# Fitting a nanobody to an HDOD domain family protein

How do you grip a surface that mixes positive charge, negative charge and grease? The target, an HDOD domain family protein from an endosymbiont of Riftia pachyptila, offers a strand bearing hydrophobic side chains, flanked by an arginine-rich helix and an acidic one. Covering that site means displacing water from charged groups, which is costly unless the binder supplies new partners.

Target sequence: MIEVGMKKHILFVDDEPNVLAGLRRSLRTQRAEWQMAFCDGARDALELIDQTHFDAVVTDMRMPGMDGGELLNRLAEKHPDTVRIVLSGHSDQETIMRSVGPAHQYLNKPCEVDVLKRVLARAFSCVSCWAVKRSSR

Starting nanobody: QVQLVESGGGLVQAGGTLKLSCAASGSLSNAVLMAWYRQAPGKQRELVASITSNGRTRYADSVKGRFTISKDNAENTLYLRMNSLKPEDTAVYYCKANYRDGSFLDPYWGQGTQVTVSS

Co-folded model of the target and the binder:
């Protein structure tokens, strides 16, 4: 199989600097396969999305100002082919169900790199990869 | 590791003009997006203006027509010229840049400069 050498471009959005730093550290081993951008707010994410193609956006749900649900709604309107994933801590399932309609997948934080890698690989390959993850253990 | 240092803030009367500068320790050729944000006391930080590596700009509605973002790649400096200042423009202004480092694109923030607009 000949690979063209194009990396998947993934945007990670979370307003907590320590979460972004932790993701960056954990994902260092994926540098051969992924281009990765880290944003600390939904407004910055929208500016980057307008300027740069992303294959996936992985966003925290709760953020000041614009939350992850609103971010993904806007992304779905402008870039429907971009994979949309929500990362959230243990939270109210009812709130998640109302807020994640545009998301392809919901995952709990903390999310291990191997889990995130598998979810993204399935989403990139699957035409209809919508799932609402029930509470995890 | 990129450092961003703002300058040019201060006290000015309504209707006045200020020019903010942000000196970057890294080459602006690696900055995919640069921006000015501001935060007034008790409010959330908000985008004021942004500029891409190829010079395309965007502005918040509240400042459009009054503020101008620009950059000087030779000096590694981002600017915000603020005209027709209003008391509601009072805030700490932050320089922000997203720099590419190999497979990573990372956000960097300056420490901020105070702008106070008196009535």
């Amino acid at each position: 199989m000949i690979e063209v050498g194009m990396k998947k471009h993934i945007l990670f959005v979370d307003d907590e600097p320590n979460v972004l730093a932790g993701l960056r550290r954990s994902l260092r081993t994926q540098r051969a396969e992924w281009q990765m951008a880290f944003c600390d707010g939904a407004r910055d994410a929208l500016e980057l999305i307008d300027q740069t193609h992303f294959d996936a956006v992985v966003t925290d749900m709760r953020m000041p100002g614009m939350d992850g649900g609103e971010l993904l709604n806007r992304l779905a309107e402008k870039h429907p082919d971009t994979v949309r994933i929500v990362l959230s801590g243990h939270s109210d399932q009812e709130t998640i169900m109302r807020s994640v309609g545009p998301a392809h997948q919901y995952l709990n934080k903390p999310c291990e790199v191997d889990v995130l890698k598998r979810v993204l690989a399935r989403a990139f390959s699957c035409v209809s990869c919508w799932a609402v993850k029930r509470s995890s253990r | 590791q990129v450092q961003l240092v703002e300058s040019g803030g201060g006290l000015v009367q309504a209707g006045g003009t200020l020019k903010l500068s942000c000196a970057a320790s890294g080459s602006l050729s690696n900055a995919v997006l640069m921006a000015w944000y501001r935060q007034a006391p008790g409010k959330q930080r908000e985008l004021v203006a942004s500029i891409t590596s190829n010079g395309r700009t965007r502005y918040a509605d509240s400042v459009k027509g009054r503020f101008t973002i620009s950059k000087d790649n030779a000096e590694n400096t981002l600017y915000l010229r603020m005209n027709s200042l209003k008391p509601e423009d009072t805030a700490v202004y932050y320089c922000k840049a997203n720099y590419r480092d190999g497979s990573f694109l990372d956000p960097y923030w300056g420490q901020g400069t105070q702008v106070t607009v008196s009535s």

All structures and effects on binding described here are computed, not measured. Numbering runs sequentially along each chain and follows no antibody scheme.

In the starting model, the nanobody's CDR3 loop pairs its backbone with the target strand at M36 and F38. Binder residues D101, F104 and D106 face the basic helix, while L33, R58 and K96 meet the acidic side. Each mutant is built on, and compared with, the best design so far, called the template.

1. R58H+R100N gives a large predicted loss. In the template, R58 in CDR2 forms salt bridges with the target's E47 and D50, and R100 in CDR3 hydrogen-bonds to its Q35. The mutant cannot be placed reliably. A shorter, mostly neutral histidine probably suits those acids poorly, but the effects of the mutations cannot be separated.

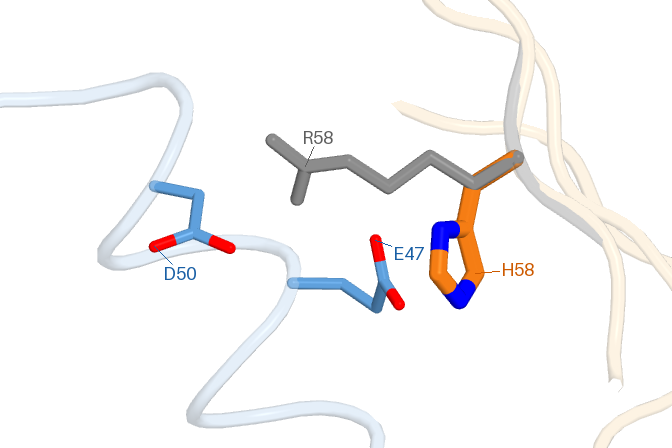
R58H is laid onto the template's pose near target E47 and D50, with the old side chain gray, the new one orange and target residues blue. Only one of the repeated predictions is pictured each time, with dashes for its possible hydrogen bonds; only those that persist from model to model count as bonds in the text.

2. S103K+L105D is predicted to be severely damaging. Both CDR3 positions pair with the target strand, and L105 also rests against the target's A37 and L48. No dependable pose emerges, though burying aspartate's charge in that nonpolar spot is a plausible cause.

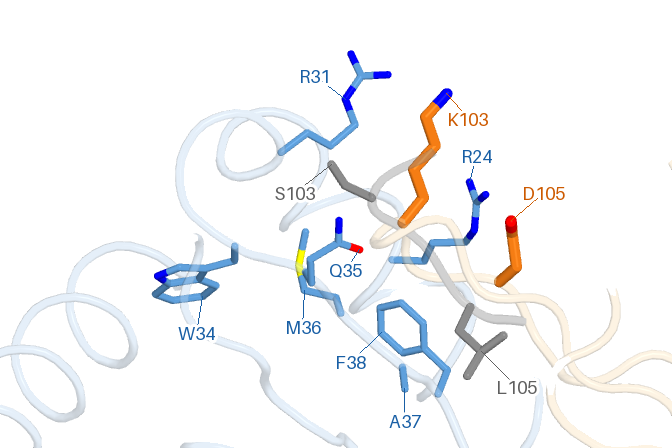
S103K+L105D is laid onto the template's pose beside target R24, R31 and the strand from W34 to F38.

3. R100K is computed to be unfavorable. Arginine's hydrogen bond to target Q35 gives way to a glancing contact. The charge is unchanged, so arginine's reach or its broader hydrogen-bonding head may be what matters.

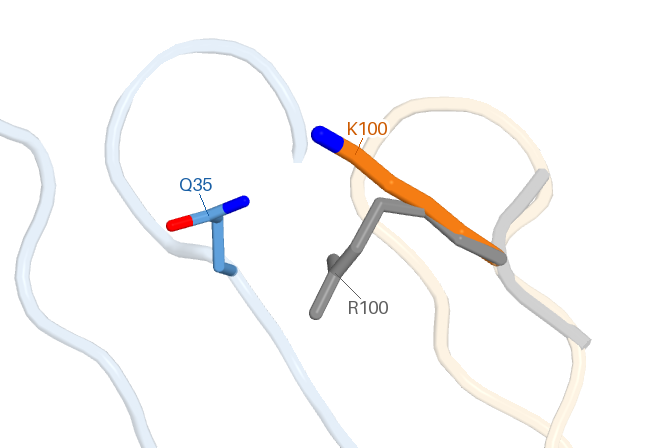
R100K is shown with target Q35.

4. V32I+S103K is predicted to be harmless but no improvement, and the template stays. In CDR1, I32 turns a marginal contact into packing against target L48 and Q51, with a backbone hydrogen bond to Q51. K103 still touches target R31 but gives up serine's hydrogen bonds to K7, R31 and M36. Contacts along the acidic helix also shuffle, so gains and losses may cancel.

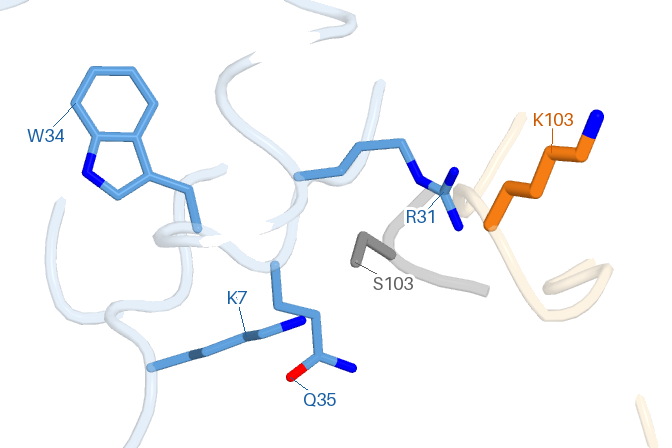
S103K is shown with target K7, R31, W34 and Q35.

5. D101S brings a predicted gain and becomes the template. This CDR3 position surrenders a salt bridge to target R24, and serine makes no lasting contact in return. Elsewhere, binder V32 and S53 gain hydrogen bonds to target Q51 and binder L33 reaches D44, while some contacts with target E47 and R31 lapse. The benefit may come from the way the whole nanobody settles.

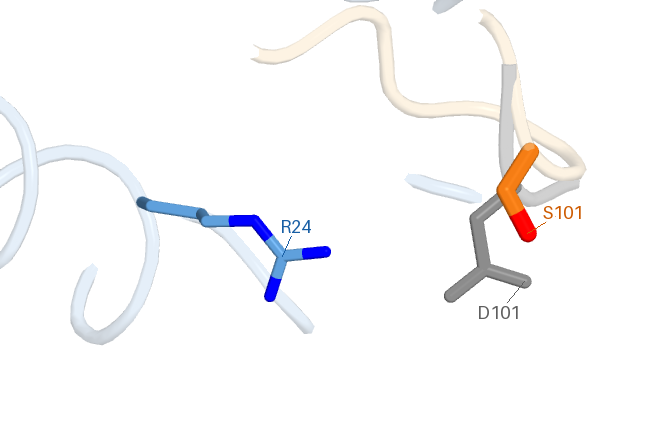
D101S is shown with target R24.

6. F104L is predicted to be harmful. The CDR3 phenylalanine lies among the target's R24, R28, M36 and F38. Leucine picks up R31 but loses R28 and F38, and the neighboring binder S103 lets go of target K7 and R31. A broad, flat ring seems to fill this space better.

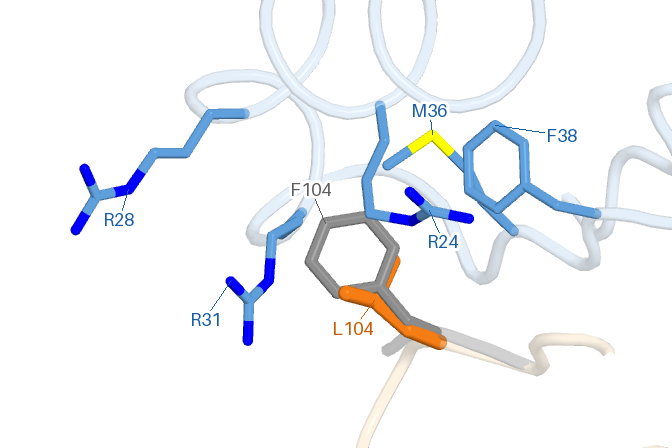
F104L is shown among target R24, R28, R31, M36 and F38.

7. L33F produces a large predicted loss. This CDR1 leucine nestles against D44, E47 and L48 on the target's acidic helix. A rigid ring may be too bulky there, although the mutant yields no trustworthy pose to confirm it.

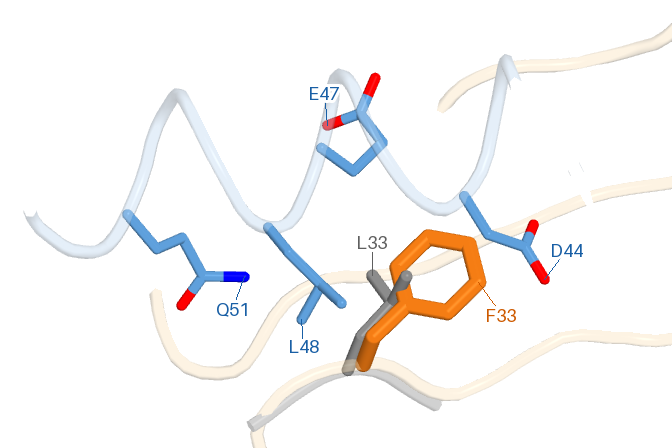
L33F is shown with target D44, E47, L48 and Q51.

8. G102P is computed to be unfavorable. Either residue only grazes target Q35 from CDR3, but hydrogen bonds disappear elsewhere: from binder S53, R100 and S103 to target Q51, H9 and K7, respectively. Proline's restricted backbone probably reshapes the loop.

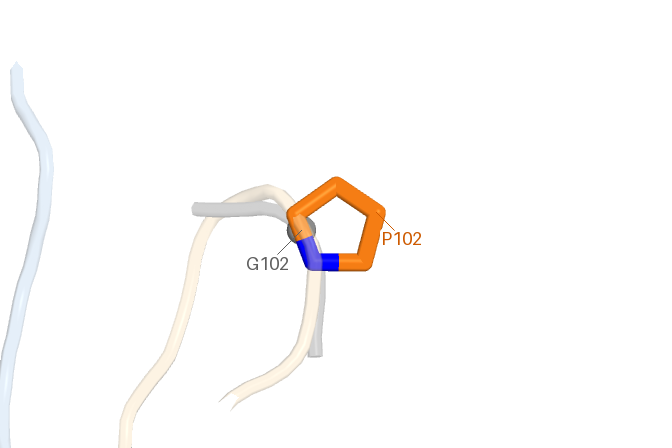
G102P is shown with no target residue close enough to draw.

9. P107W is predicted to be damaging. Tryptophan keeps this CDR3 proline's contacts with target F38 and D40, reaches P17 and L20, and adds a hydrogen bond to D40. The contacts do not explain the result. Perhaps proline's stiffness helps hold the loop in shape.

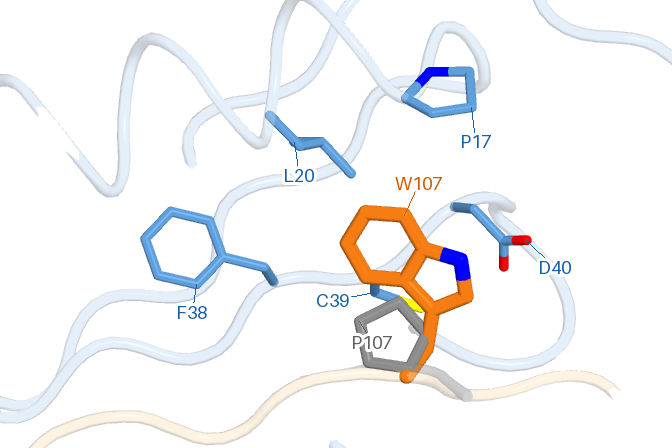
P107W is shown with target P17, L20, F38, C39 and D40.

10. S103W is computed to be strongly unfavorable. The contacts with target R31 and M36 survive, while the hydrogen bond to K7 becomes simple packing. That hardly accounts for so large an effect. The bulky ring may strain the fit in a way that flexible lysine, tolerated alongside V32I, does not.

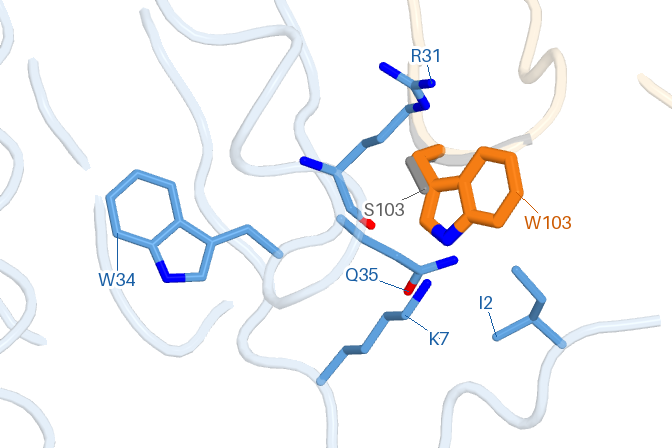
S103W is shown with target I2, K7, R31, W34 and Q35.

11. G102Y+D106W is predicted to be tolerated, with no real change, and is not carried forward. Y102 finds no stable partner. W106 trades aspartate's salt bridge with target R24 for packing against L20, A21, R24 and F38. Binder N98 gains a hydrogen bond to target D44, while binder S103 loses those to K7 and R31. The added packing may offset the lost polar contacts.

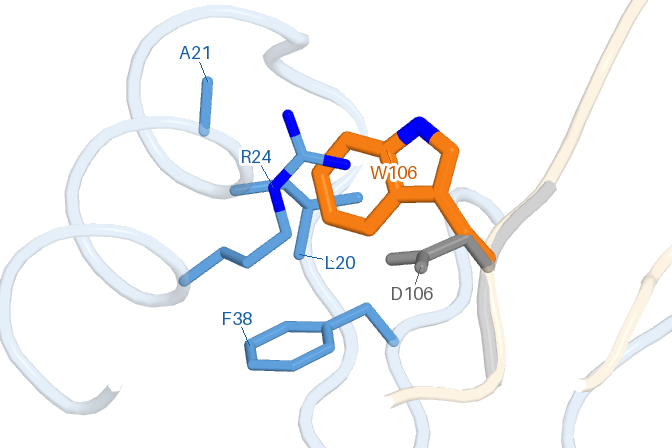
D106W is shown with target L20, A21, R24 and F38.

12. F104D leads to a large predicted loss. Aspartate forms a salt bridge with target R31, but the ring's packing against R24, R28, M36 and F38 vanishes, as does binder S103's hold on K7 and R31. Despite its arginines, this patch appears to prefer nonpolar bulk to a matching charge.

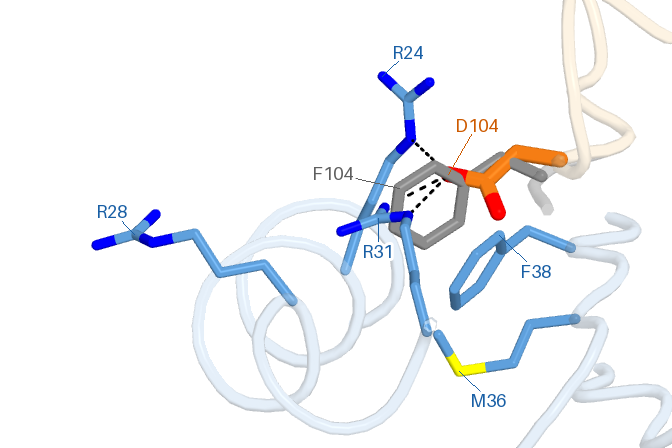
F104D is shown among target R24, R28, R31, M36 and F38.

13. N98L+F104V is predicted to be very harmful. In the template, N98 in CDR3 only brushes target F38, D44 and L48, whereas F104 is well packed. The mutant has no reliable pose. Losing the ring is the natural suspect, given the other mutations at 104, but N98L may contribute.

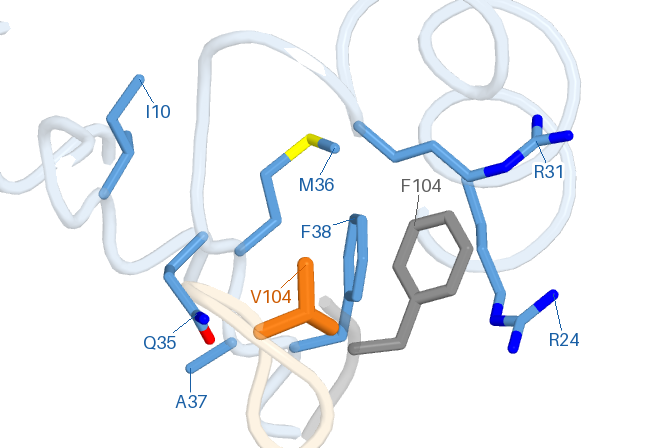
F104V is laid onto the template's pose near target residues including R24, R31, M36 and F38.

14. N98Y+L105T is predicted to be advantageous, and both mutations enter the template. Where asparagine hardly reaches, tyrosine lies against target C39, D44 and L48 and hydrogen-bonds to D40 and D44. T105 loses target L48 but keeps A37 and the backbone pairing with M36 and F38. Binder G102 and S103 gain backbone hydrogen bonds to target Q35, and F104 regains target R31. Tyrosine's ring and hydroxyl suit a mixed surface and threonine suits a strand, but neither mutation can be credited alone.

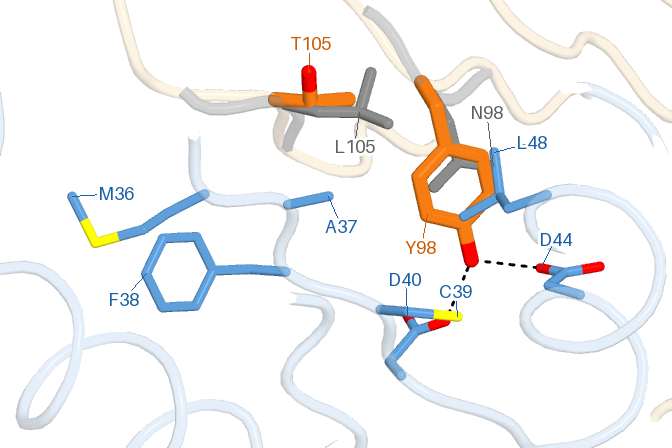
N98Y+L105T is shown with target M36 through D40, D44 and L48.

15. Y98K+P107L is computed to be highly unfavorable. It removes the tyrosine bonded to target D40 and D44 and the proline resting on F38 and D40, and no convincing pose remains. Lysine's charge might seem to suit those acids, but lost ring packing, a looser loop or both could outweigh it.

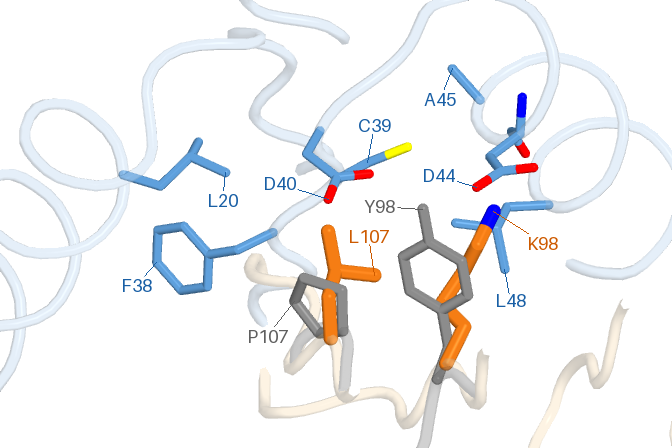
Y98K+P107L is laid onto the template's pose near target residues including F38, D40, D44 and L48.

The best design overall is D101S+N98Y+L105T, a large predicted gain over the start, with a confidently modelled interface.

Final sequence: QVQLVESGGGLVQAGGTLKLSCAASGSLSNAVLMAWYRQAPGKQRELVASITSNGRTRYADSVKGRFTISKDNAENTLYLRMNSLKPEDTAVYYCKAYYRSGSFTDPYWGQGTQVTVSS

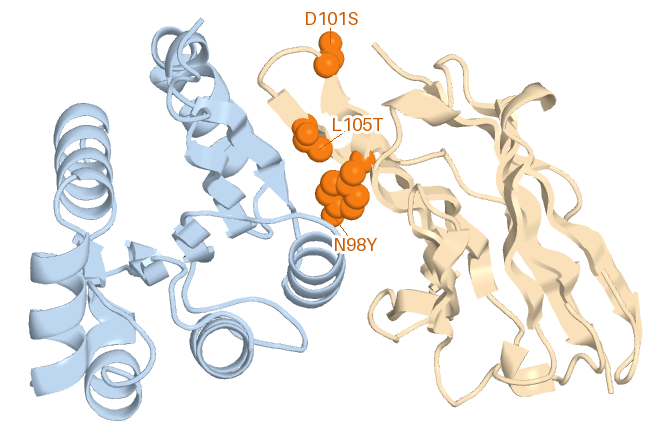
The final complex is shown with the target pale blue, the binder pale orange and side chains that differ from the start as orange spheres.

The predictions favor a binder whose CDR3 pairs with the target strand at M36 and F38, through binder positions 103 and 105. Between them they favor phenylalanine at 104, set against the target's arginines and hydrophobic strand residues. Tyrosine at 98 together with threonine at 105 is preferred, as is serine over aspartate at 101. On the acidic side, the best model keeps leucine at 33 and the positive charges of R58 and K96, although K96 is never varied. It also keeps arginine at 100, a small polar serine at 103 and proline at 107.

The predictions argue against aromatic bulk at binder positions 33, 103 and 107, proline at 102, a smaller or acidic side chain at 104, and probably an acid at 105. On this target, they appear to reward a well-seated loop more than an extra salt bridge or a bigger side chain.